The target is a bacterial DUF523 domain-containing protein.

Target sequence: MQKILVSACLFGAPVRYDARPVPVPHPLWQQWLDEGRLVSLCPEMAGGLPAPRAPAEILGAGGGEAVWRGLARVVDKDGHDYTRPFLAGAEQALQLARQHACRVAVLKAGSPSCGHDLIYDGRFSGGKTAGDGVTAALLRANGIHVFDEHQLEQVAAWLASVDS

Starting minibinder sequence: QEFSEEDYQRAYKIVQYFEQKKLEALRENGGKADKEELRKEFKKMLKENPDLPEEIKEELRLYFKVLINQLQ

This is the structural model for those sequences.
Amino acid sequence: MQKILVSACLFGAPVRYDARPVPVPHPLWQQWLDEGRLVSLCPEMAGGLPAPRAPAEILGAGGGEAVWRGLARVVDKDGHDYTRPFLAGAEQALQLARQHACRVAVLKAGSPSCGHDLIYDGRFSGGKTAGDGVTAALLRANGIHVFDEHQLEQVAAWLASVDS
Amino acid sequence: QEFSEEDYQRAYKIVQYFEQKKLEALRENGGKADKEELRKEFKKMLKENPDLPEEIKEELRLYFKVLINQLQ
């Protein structure tokens, strides 16, 4: 049975920097829970980040891929650098995915760790730019398909294509 | 539905504790853990926070169910 790596905040737990849950009231979510498919991790907690914490964004062009290359940093609005914890948490997420043979991840949209394709732009103004979060970038570089909480039907289609 | 900042922070600390326990088990014991002790600790932590909103407690129970299923 194919396991799915998921962000822990998608269970409605207030694990985000802003302490707001992100509930996913979807029948597929309940189905996967009942099947035991879900493998959860919060990359920011796994990297040792404290709570509460200031919101962070990626400063520098190129998103999470650039962070892995040392060309960008994960910072808060006051310049506190969280790059190392974010990288450590991403590595823990990859390790967990490998231990459970996950080929697919459902990560929280928009975050500097878990966001894919579109992330906050480092100006702390609500603006977004193209790019992946640090965790999403690492998982994709290692052949894991990344989706967000708005794409559960696409995940189901992918699972059907490989389970058949 | 919005809850107080304090309620979210308390729930966060509970999740943080069990995430660390999970990582210890995965790194040090091949994913093996004393599941009954973890269940006892989780029930105790909920009992120690009686004024946490029930909706938050239900989310924590769901989180914990998934966590315990990841362990051996």

All structures and binding effects described here came from computational prediction, and none was measured.

## Mutant 1

The first mutant carried Glu59→Arg, Tyr63→Phe and Lys65→Arg, all in the binder's third helix. Glu59 had rested against the target's Gly12, while Tyr63 and Lys65 only grazed its Ser40 and Asp34, respectively.

This mutant was predicted to bind better than the starting design and became the parent. Arg59 reached the target's Pro21 as well as Gly12, Phe63 lay against Ala13, and Arg65 formed a salt bridge with Asp34. The new charge pair and added nonpolar contact probably helped, although no substitution was tested alone.

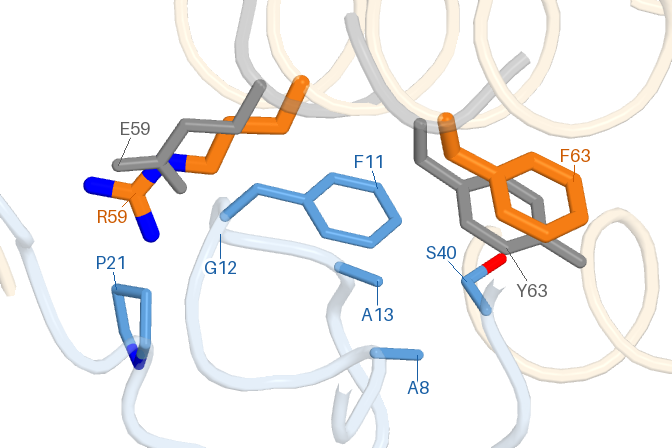
Glu59→Arg and Tyr63→Phe near target Gly12, Ala13, Pro21 and Ser40, with old side chains in gray, new ones in orange and target residues in blue. In every panel, a dashed line is a polar contact in that particular model; the discussion ignores those that don't recur across predictions.

## Mutant 2

Glu2→Gln changed the binder's N-terminal loop, Tyr12→Phe its first helix and Arg65→Ala its third. Glu2 had brushed the target's Arg20, and Arg65 had paired with Asp34. Tyr12 lay among target Val15, Met45, Pro50 and Ala51 and hydrogen-bonded to the Leu49 backbone.

Predicted affinity decreased sharply. Phe12 kept most of the nonpolar contacts but lost Val15 and the hydrogen bond, while Gln2 and Ala65 had no stable partners. Removing the hydroxyl and the salt bridge together may have left the binder poorly anchored.

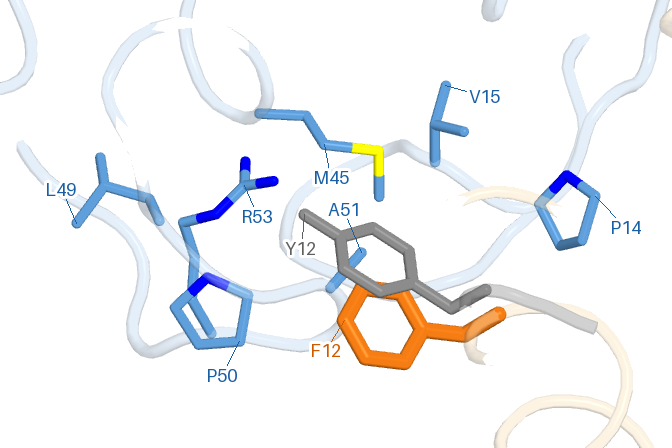
Tyr12→Phe beside target Val15, Met45, Leu49, Pro50 and Ala51.

## Mutant 3

Leu26→Phe in the first helix was combined with Asn69→Gln in the third. Leu26 had made a backbone hydrogen bond to the target's Gln99, and Asn69 had hardly reached Gly36.

Predicted affinity increased, and both substitutions were carried forward. Phe26 spread across target Leu96, Gln99 and His100, and Gln69 hydrogen-bonded to the Leu33 backbone. The binder's Gln70 also regained a hydrogen bond to the target's Ser40 backbone. A broader ring and a longer amide plausibly reached surfaces that the smaller residues had left unused.

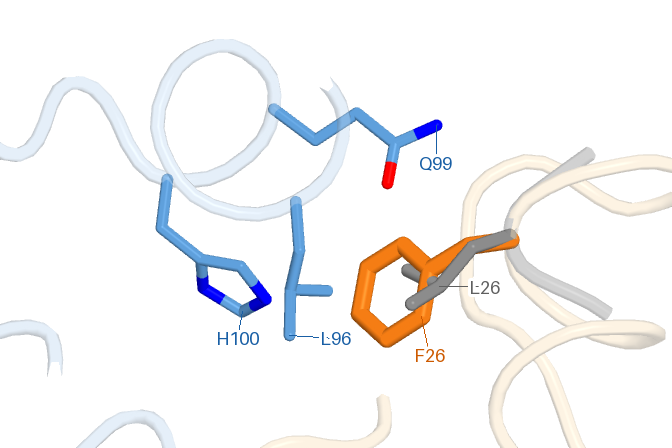
Leu26→Phe beside target Leu96, Gln99 and His100.

## Mutant 4

The substitutions were Glu2→Asp in the loop and Tyr8→Leu and Glu19→Gln in the first helix. Glu2 had no lasting contact. Tyr8 lay against the target's Pro14 and Ala19, hydrogen-bonding to the latter's backbone, and Glu19 touched Met45.

The mutant was predicted to bind far worse than the parent. Asp2 stayed unengaged and Leu8 only skimmed target Ala19, though Gln19 met Leu41 and Cys42 and hydrogen-bonded to the Cys42 backbone. The binder's Tyr12 traded target Met45, Pro50 and its Leu49 hydrogen bond for Pro14, Arg16 and Pro52. That rearrangement may have mattered more than any local change.

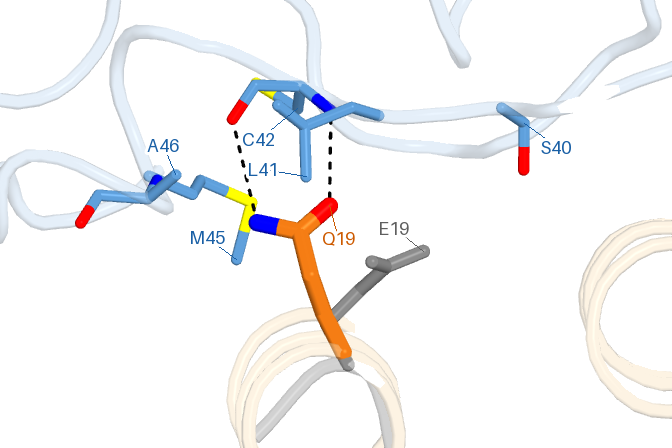
Glu19→Gln near target Leu41, Cys42 and Met45.

## Mutant 5

Glu5→Ile, Glu19→Leu and Lys22→Tyr in the first helix accompanied Phe63→Gln in the third. Glu5 had touched the target's Pro52 and Glu19 its Met45. Lys22 hydrogen-bonded to the Ser40 backbone, and Phe63 lightly contacted Ala13.

A large decrease in predicted affinity followed, and the binder shifted on the target. Ile5 kept Pro52, Leu19 met Leu41, Met45 and Ala46, Tyr22 engaged Leu96 and His100, and Gln63 touched Ala13 and bonded to Ser40. However, neither binder position 22 nor Gln70 still held the Ser40 backbone, a loss that the new contacts apparently could not offset.

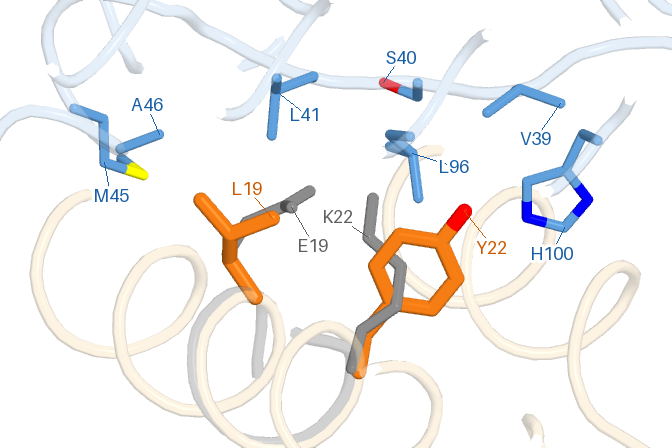
Lys22→Tyr and Glu19→Leu near target Ser40, Leu41, Met45, Leu96 and His100.

## Mutant 6

Val66→Met and Gln70→Leu both lay in the third helix. Val66 had nestled against the target's Phe11 and Leu38, while Gln70 touched Val39 and hydrogen-bonded to the backbone and side chain of Ser40.

This pair was predicted to bind much worse. Met66 added target Leu33, and Leu70 touched Val39 and His100, but a leucine side chain cannot form hydrogen bonds. The binder's Arg65 and Gln69 also lost their bonds to target Asp34 and Leu33. Extra hydrophobic contact seemed a poor exchange for this polar network.

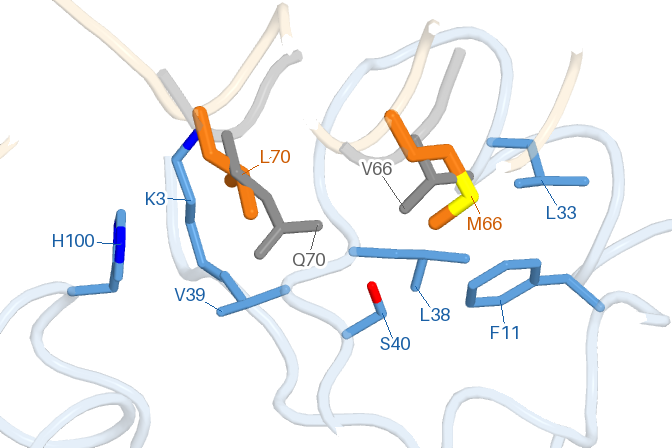
Gln70→Leu and Val66→Met near target Phe11, Leu33, Leu38, Val39 and Ser40.

## Mutant 7

This mutant combined Ala11→Lys, Leu23→His and Phe26→Leu in the first helix with Gln70→Arg. Ala11 had contacted the target's Pro14, Leu23 its Leu41, and Phe26 the patch around Leu96. Gln70 held Val39 and Ser40.

Predicted affinity decreased greatly, and no reliable binding arrangement emerged, so the new contacts were unknown. A long, charged lysine may have fitted badly beside Pro14, and arginine could not have accepted hydrogen bonds as the Gln70 amide can.

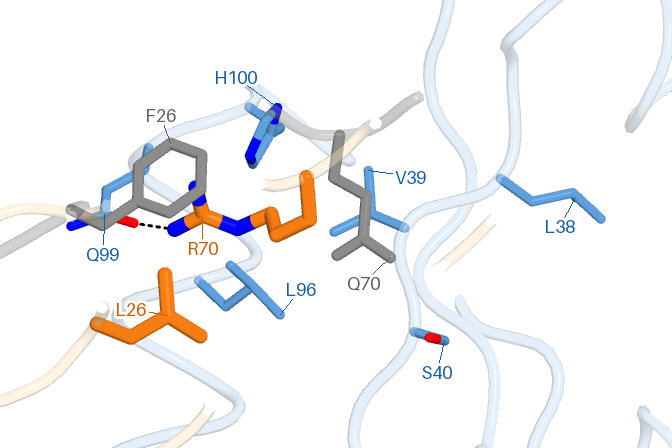
Gln70→Arg and Phe26→Leu, with target Val39, Ser40, Leu96, Gln99 and His100.

## Mutant 8

Tyr12→Gln and Leu23→Met in the first helix came with Arg65→Ser. In this parent, Tyr12 sat between the target's Val15, Met45, Pro50 and Ala51, bonding to Arg53 and the Leu49 backbone. Leu23 touched Leu41, and Arg65 leaned on Leu33 while pairing with Asp34.

The result was predicted to bind far worse. Gln12 retained target Val15 and Met45 and bonded to the Val15 backbone, but gave up the loop from Leu49 to Arg53. Met23 added Gln92, whereas Ser65 found no steady partner. As in mutant 2, the simultaneous losses at binder positions 12 and 65 were the likely cause.

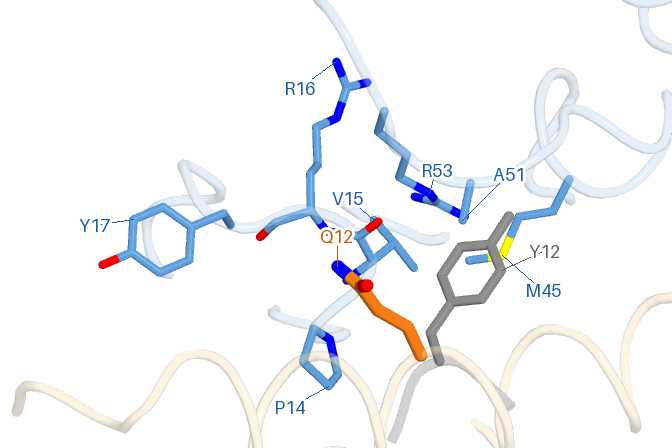
Tyr12→Gln near target Val15, Met45, Ala51 and Arg53.

## Mutant 9

Tyr8→Trp and Leu23→Ile altered the first helix, and Leu62→Phe the third. Tyr8 had engaged the target's Pro14 and Ala19, Leu23 its Leu41, and Leu62 its Phe11 and Leu33.

Predicted affinity decreased steeply. Phe62 added target Trp29 and Leu38, but Trp8 kept only Pro14 and Ile23 lost touch with the target. The binder's Phe26 also left target Leu96. The bulkier rings may have changed how the helices sat, weakening contacts elsewhere.

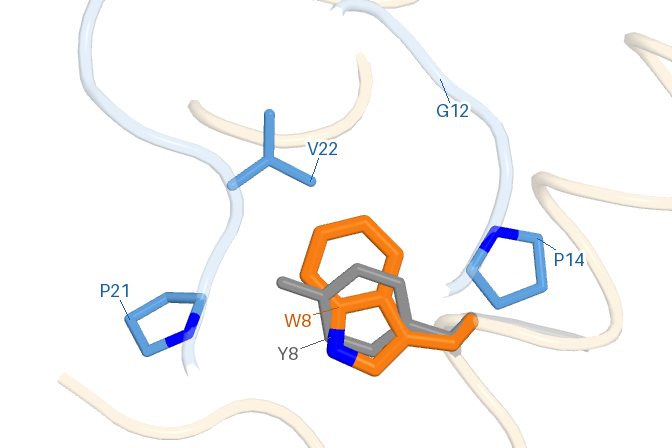
Tyr8→Trp near target Gly12, Pro14 and Pro21, with the old binder laid onto the new pose.

## Mutant 10

Tyr8→Met was joined by Leu60→Asp and Leu62→Ile in the third helix. Tyr8 and Leu60 had both contacted the target's Pro14, with Tyr8 also bonding to Ala19. Leu62 lay against Phe11 and Leu33.

This combination was predicted to bind worse than the parent. Met8 and Ile62 kept their predecessors' nonpolar partners, but the Ala19 hydrogen bond disappeared and Asp60 scarcely reached Pro14. A short, charged side chain was probably a poor cover for the proline ring.

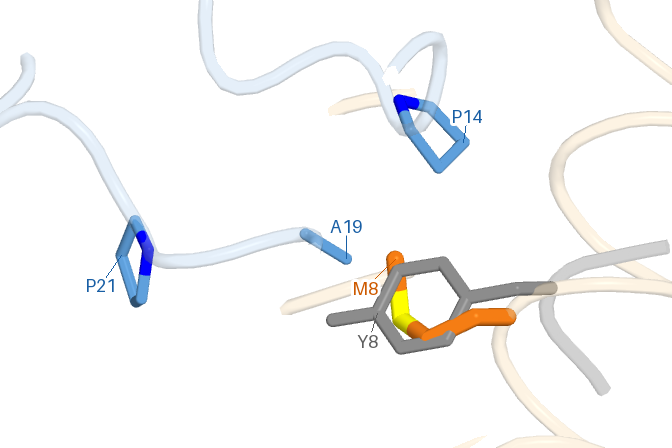
Tyr8→Met beside target Pro14, Ala19 and Pro21.

## Mutant 11

Gln9→Leu, Gln16→Ile and Lys22→Val in the first helix were made together with Arg65→Met. The original residues had contacted the target's Pro52, Met45, Ser40 backbone and Leu33–Asp34 pair, respectively.

Predicted affinity decreased drastically, and the binder could not be placed with confidence. Valine could not reproduce the Lys22 hydrogen bond, nor methionine the Arg65 salt bridge. Those losses offered a plausible explanation, though there were no dependable contacts to check it against.

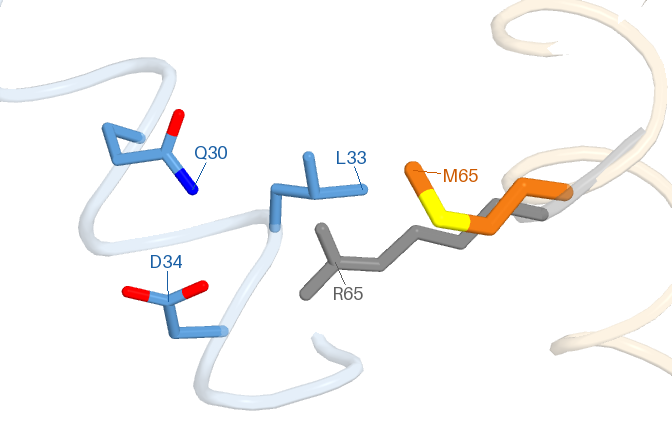
Arg65→Met, with target Gln30, Leu33 and Asp34.

## Mutant 12

Ala11→Trp and Tyr12→Met changed neighbors in the first helix. Ala11 had faced the target's Pro14, while Tyr12 bridged Val15, Met45 and the loop from Leu49 to Arg53.

The mutant was predicted to bind much worse. Trp11 touched target Gly12 instead of Pro14, and Met12 met Pro14, Ala51 and Pro52 without either of the tyrosine's hydrogen bonds. Arg65 was unchanged, so the decrease pointed to the loss of Tyr12, crowding at position 11, or both.

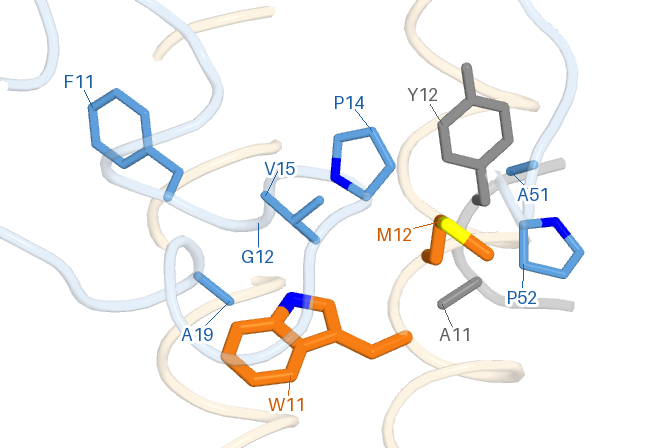
Tyr12→Met and Ala11→Trp near target Gly12, Pro14, Ala51 and Pro52.

## Mutant 13

Tyr8→Leu, Val15→Ala and Glu19→Gln in the first helix were combined with Arg59→Tyr in the third. Tyr8 had engaged the target's Pro14 and Ala19, and the binder's Val15 had touched target Pro14, Val15 and Met45. Glu19 contacted Met45, and Arg59 lay against Gly12 and Pro21.

Predicted affinity increased, making this the new parent. Leu8 met target Ala19 and Arg20, Ala15 made only faint contact, and Gln19 touched Leu41 and Met45 while bonding to the Cys42 backbone. Tyr59 extended to Pro23, as suits an aromatic ring beside prolines, and the binder's Phe3 joined it at Pro21.

Leu8 and Gln19 had also appeared in mutant 4, but here Tyr12 kept its contacts and added target Ala19. Their effect therefore seemed to depend on context, perhaps on room freed by Ala15 or support from Tyr59.

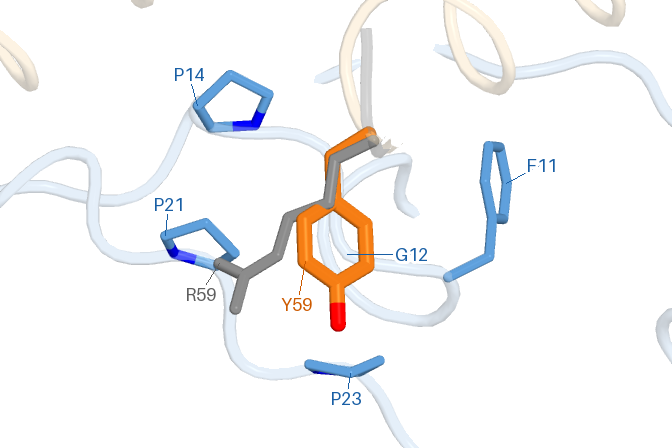
Arg59→Tyr beside target Gly12, Pro21 and Pro23.

## Mutant 14

Glu5→Tyr and Tyr12→Leu in the first helix accompanied Leu60→Arg and Arg65→Met in the third. Glu5 had grazed the target's Pro52, and Tyr12 had tied together Val15, Ala19, Met45 and the Leu49–Arg53 loop. Leu60 covered Pro14, and Arg65 held Leu33 and Asp34.

With these changes the binder was predicted to bind far worse, and its position on the target was uncertain. Removing the tyrosine and the salt bridge again was a likely cause, and a charge beside Pro14 may have added to it.

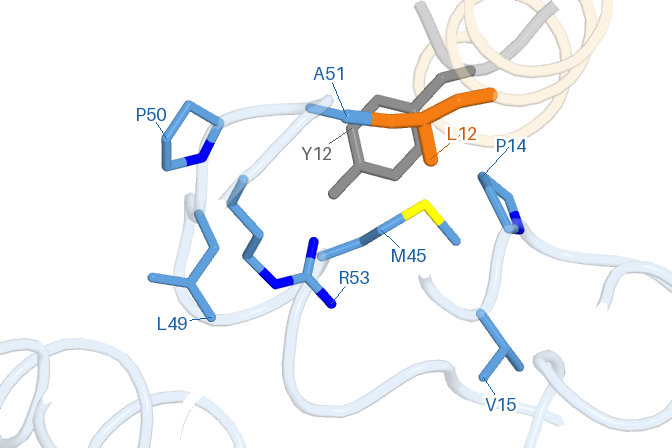
Tyr12→Leu, with target Val15, Met45, Leu49, Pro50 and Arg53.

## Mutant 15

Gln9→Lys and Gln16→Ala in the first helix came with the reversion Tyr59→Arg. Gln9 had touched the target's Pro52, and Gln16 had contacted Met45 and bonded to the Leu49 backbone. Tyr59 spanned Gly12, Pro21 and Pro23.

Predicted affinity decreased. Lys9 kept target Pro52 and Ala16 kept Met45, but the Gln16 hydrogen bond was gone and Arg59 missed Pro23. Either loss could have contributed.

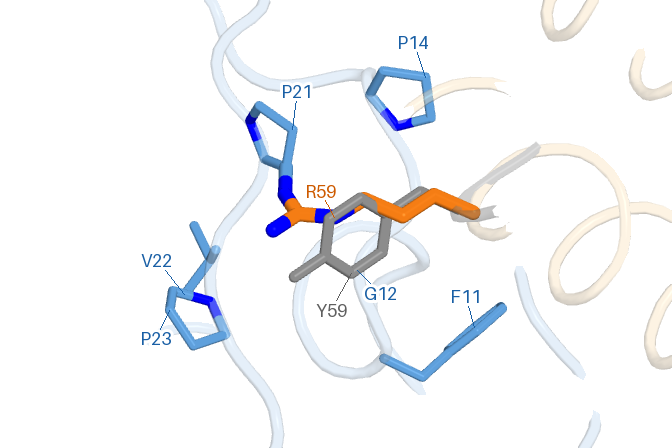
Tyr59→Arg near target Gly12, Pro21 and Pro23.

## Mutant 16

Tyr59→Arg was paired this time with Glu2→Met, Gln16→His and, in the third helix, Val66→Ile. Glu2 had brushed the target's Arg20, Gln16 had held Met45 and Leu49, and Val66 had touched Phe11 and Leu38. Tyr59 covered Gly12, Pro21 and Pro23.

This mutant was predicted to bind much worse than the parent. Met2 was unengaged, His16 lacked the Leu49 bond, Arg59 again missed Pro23, and Ile66 added Leu33. The binder's Phe3, Leu8 and Tyr12 lost target Pro21, Arg20 and Ala19, respectively. A loosened grip on that loop may explain why the decrease was larger than in mutant 15.

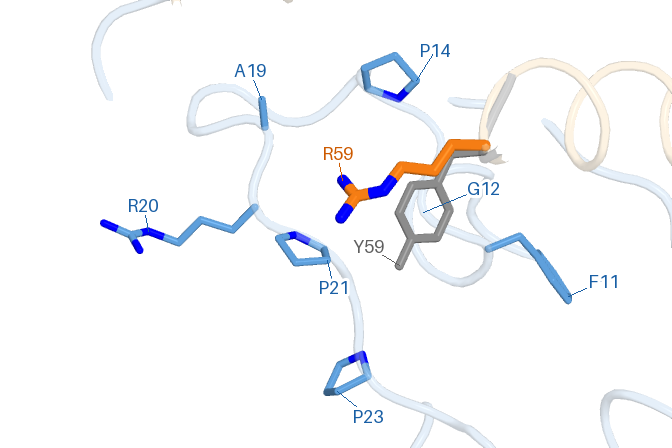
Tyr59→Arg near target Gly12, Ala19, Arg20, Pro21 and Pro23.

## Mutant 17

The substitutions were Phe3→Tyr in the loop, Ala11→Pro and Phe26→Tyr in the first helix, and Leu62→Ile. Phe3 had contacted the target's Pro21 and Ala11 its Pro14. Phe26 covered Leu96, Gln99 and His100, and Leu62 touched Phe11 and Leu33.

Predicted affinity decreased relative to the parent. Tyr26 gained a hydrogen bond to target His100 but lost Leu96, Tyr3 disengaged, and Ile62 kept only Phe11. Pro11 made slight contact with Ala13 and Pro14 and may have distorted the helix. Several small losses of packing probably added up.

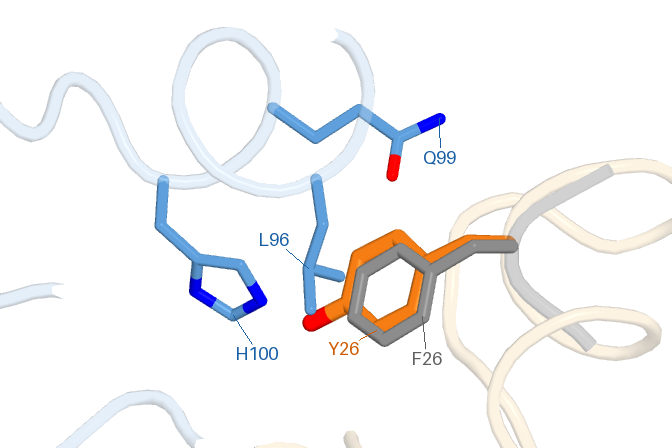
Phe26→Tyr beside target Leu96, Gln99 and His100.

## The overall best design

Mutant 13 was the best design, with a confidently modelled interface and far higher predicted affinity than the start. It carried Tyr8→Leu, Val15→Ala, Glu19→Gln, Leu26→Phe, Glu59→Tyr, Tyr63→Phe, Lys65→Arg and Asn69→Gln.

Final sequence: QEFSEEDLQRAYKIAQYFQQKKLEAFRENGGKADKEELRKEFKKMLKENPDLPEEIKEYLRLFFRVLIQQLQ

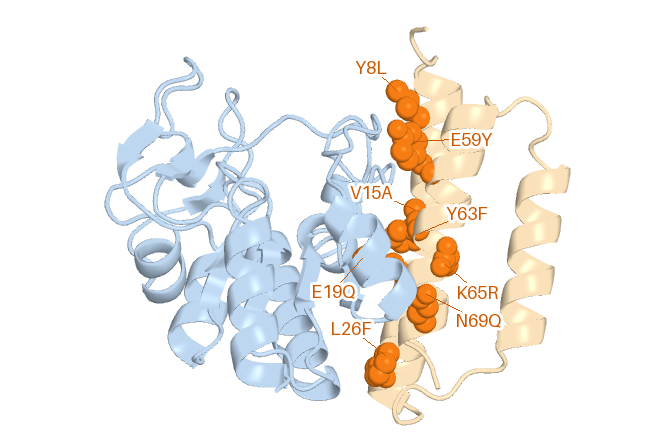
The whole final complex, with the target in pale blue, the binder in pale orange and side chains that differ from the start as orange spheres.

The predictions favored a binder whose first and third helices combined nonpolar packing with well-placed polar groups, although every substitution was tested in combination. Position 12 appeared to need tyrosine, with its ring near target Val15 and Met45 and hydrogen bonds to Leu49 and Arg53. Arg65 supplied a positive charge for target Asp34, while Lys22 and Gln70 held Ser40. Every mutant that replaced one of these four binder residues was predicted to bind far worse. Glutamines at 16, 19 and 69 suited the exposed backbone of target Leu49, Cys42 and Leu33.

Aromatic rings were favored at binder position 26, against target Leu96 and His100, and at 59, against Pro21 and Pro23, with Phe63 beside target Ala8 and Ala13. Moderate aliphatic side chains at 23, 60, 62 and 66 covered target Leu41, Pro14, Phe11, Leu33 and Leu38. Leu8 and Gln19 were favored only in the company of Ala15 and Tyr59. The predictions argued against bulk or proline at position 11, charge at 60, and giving up the polar anchors for extra hydrophobic contact.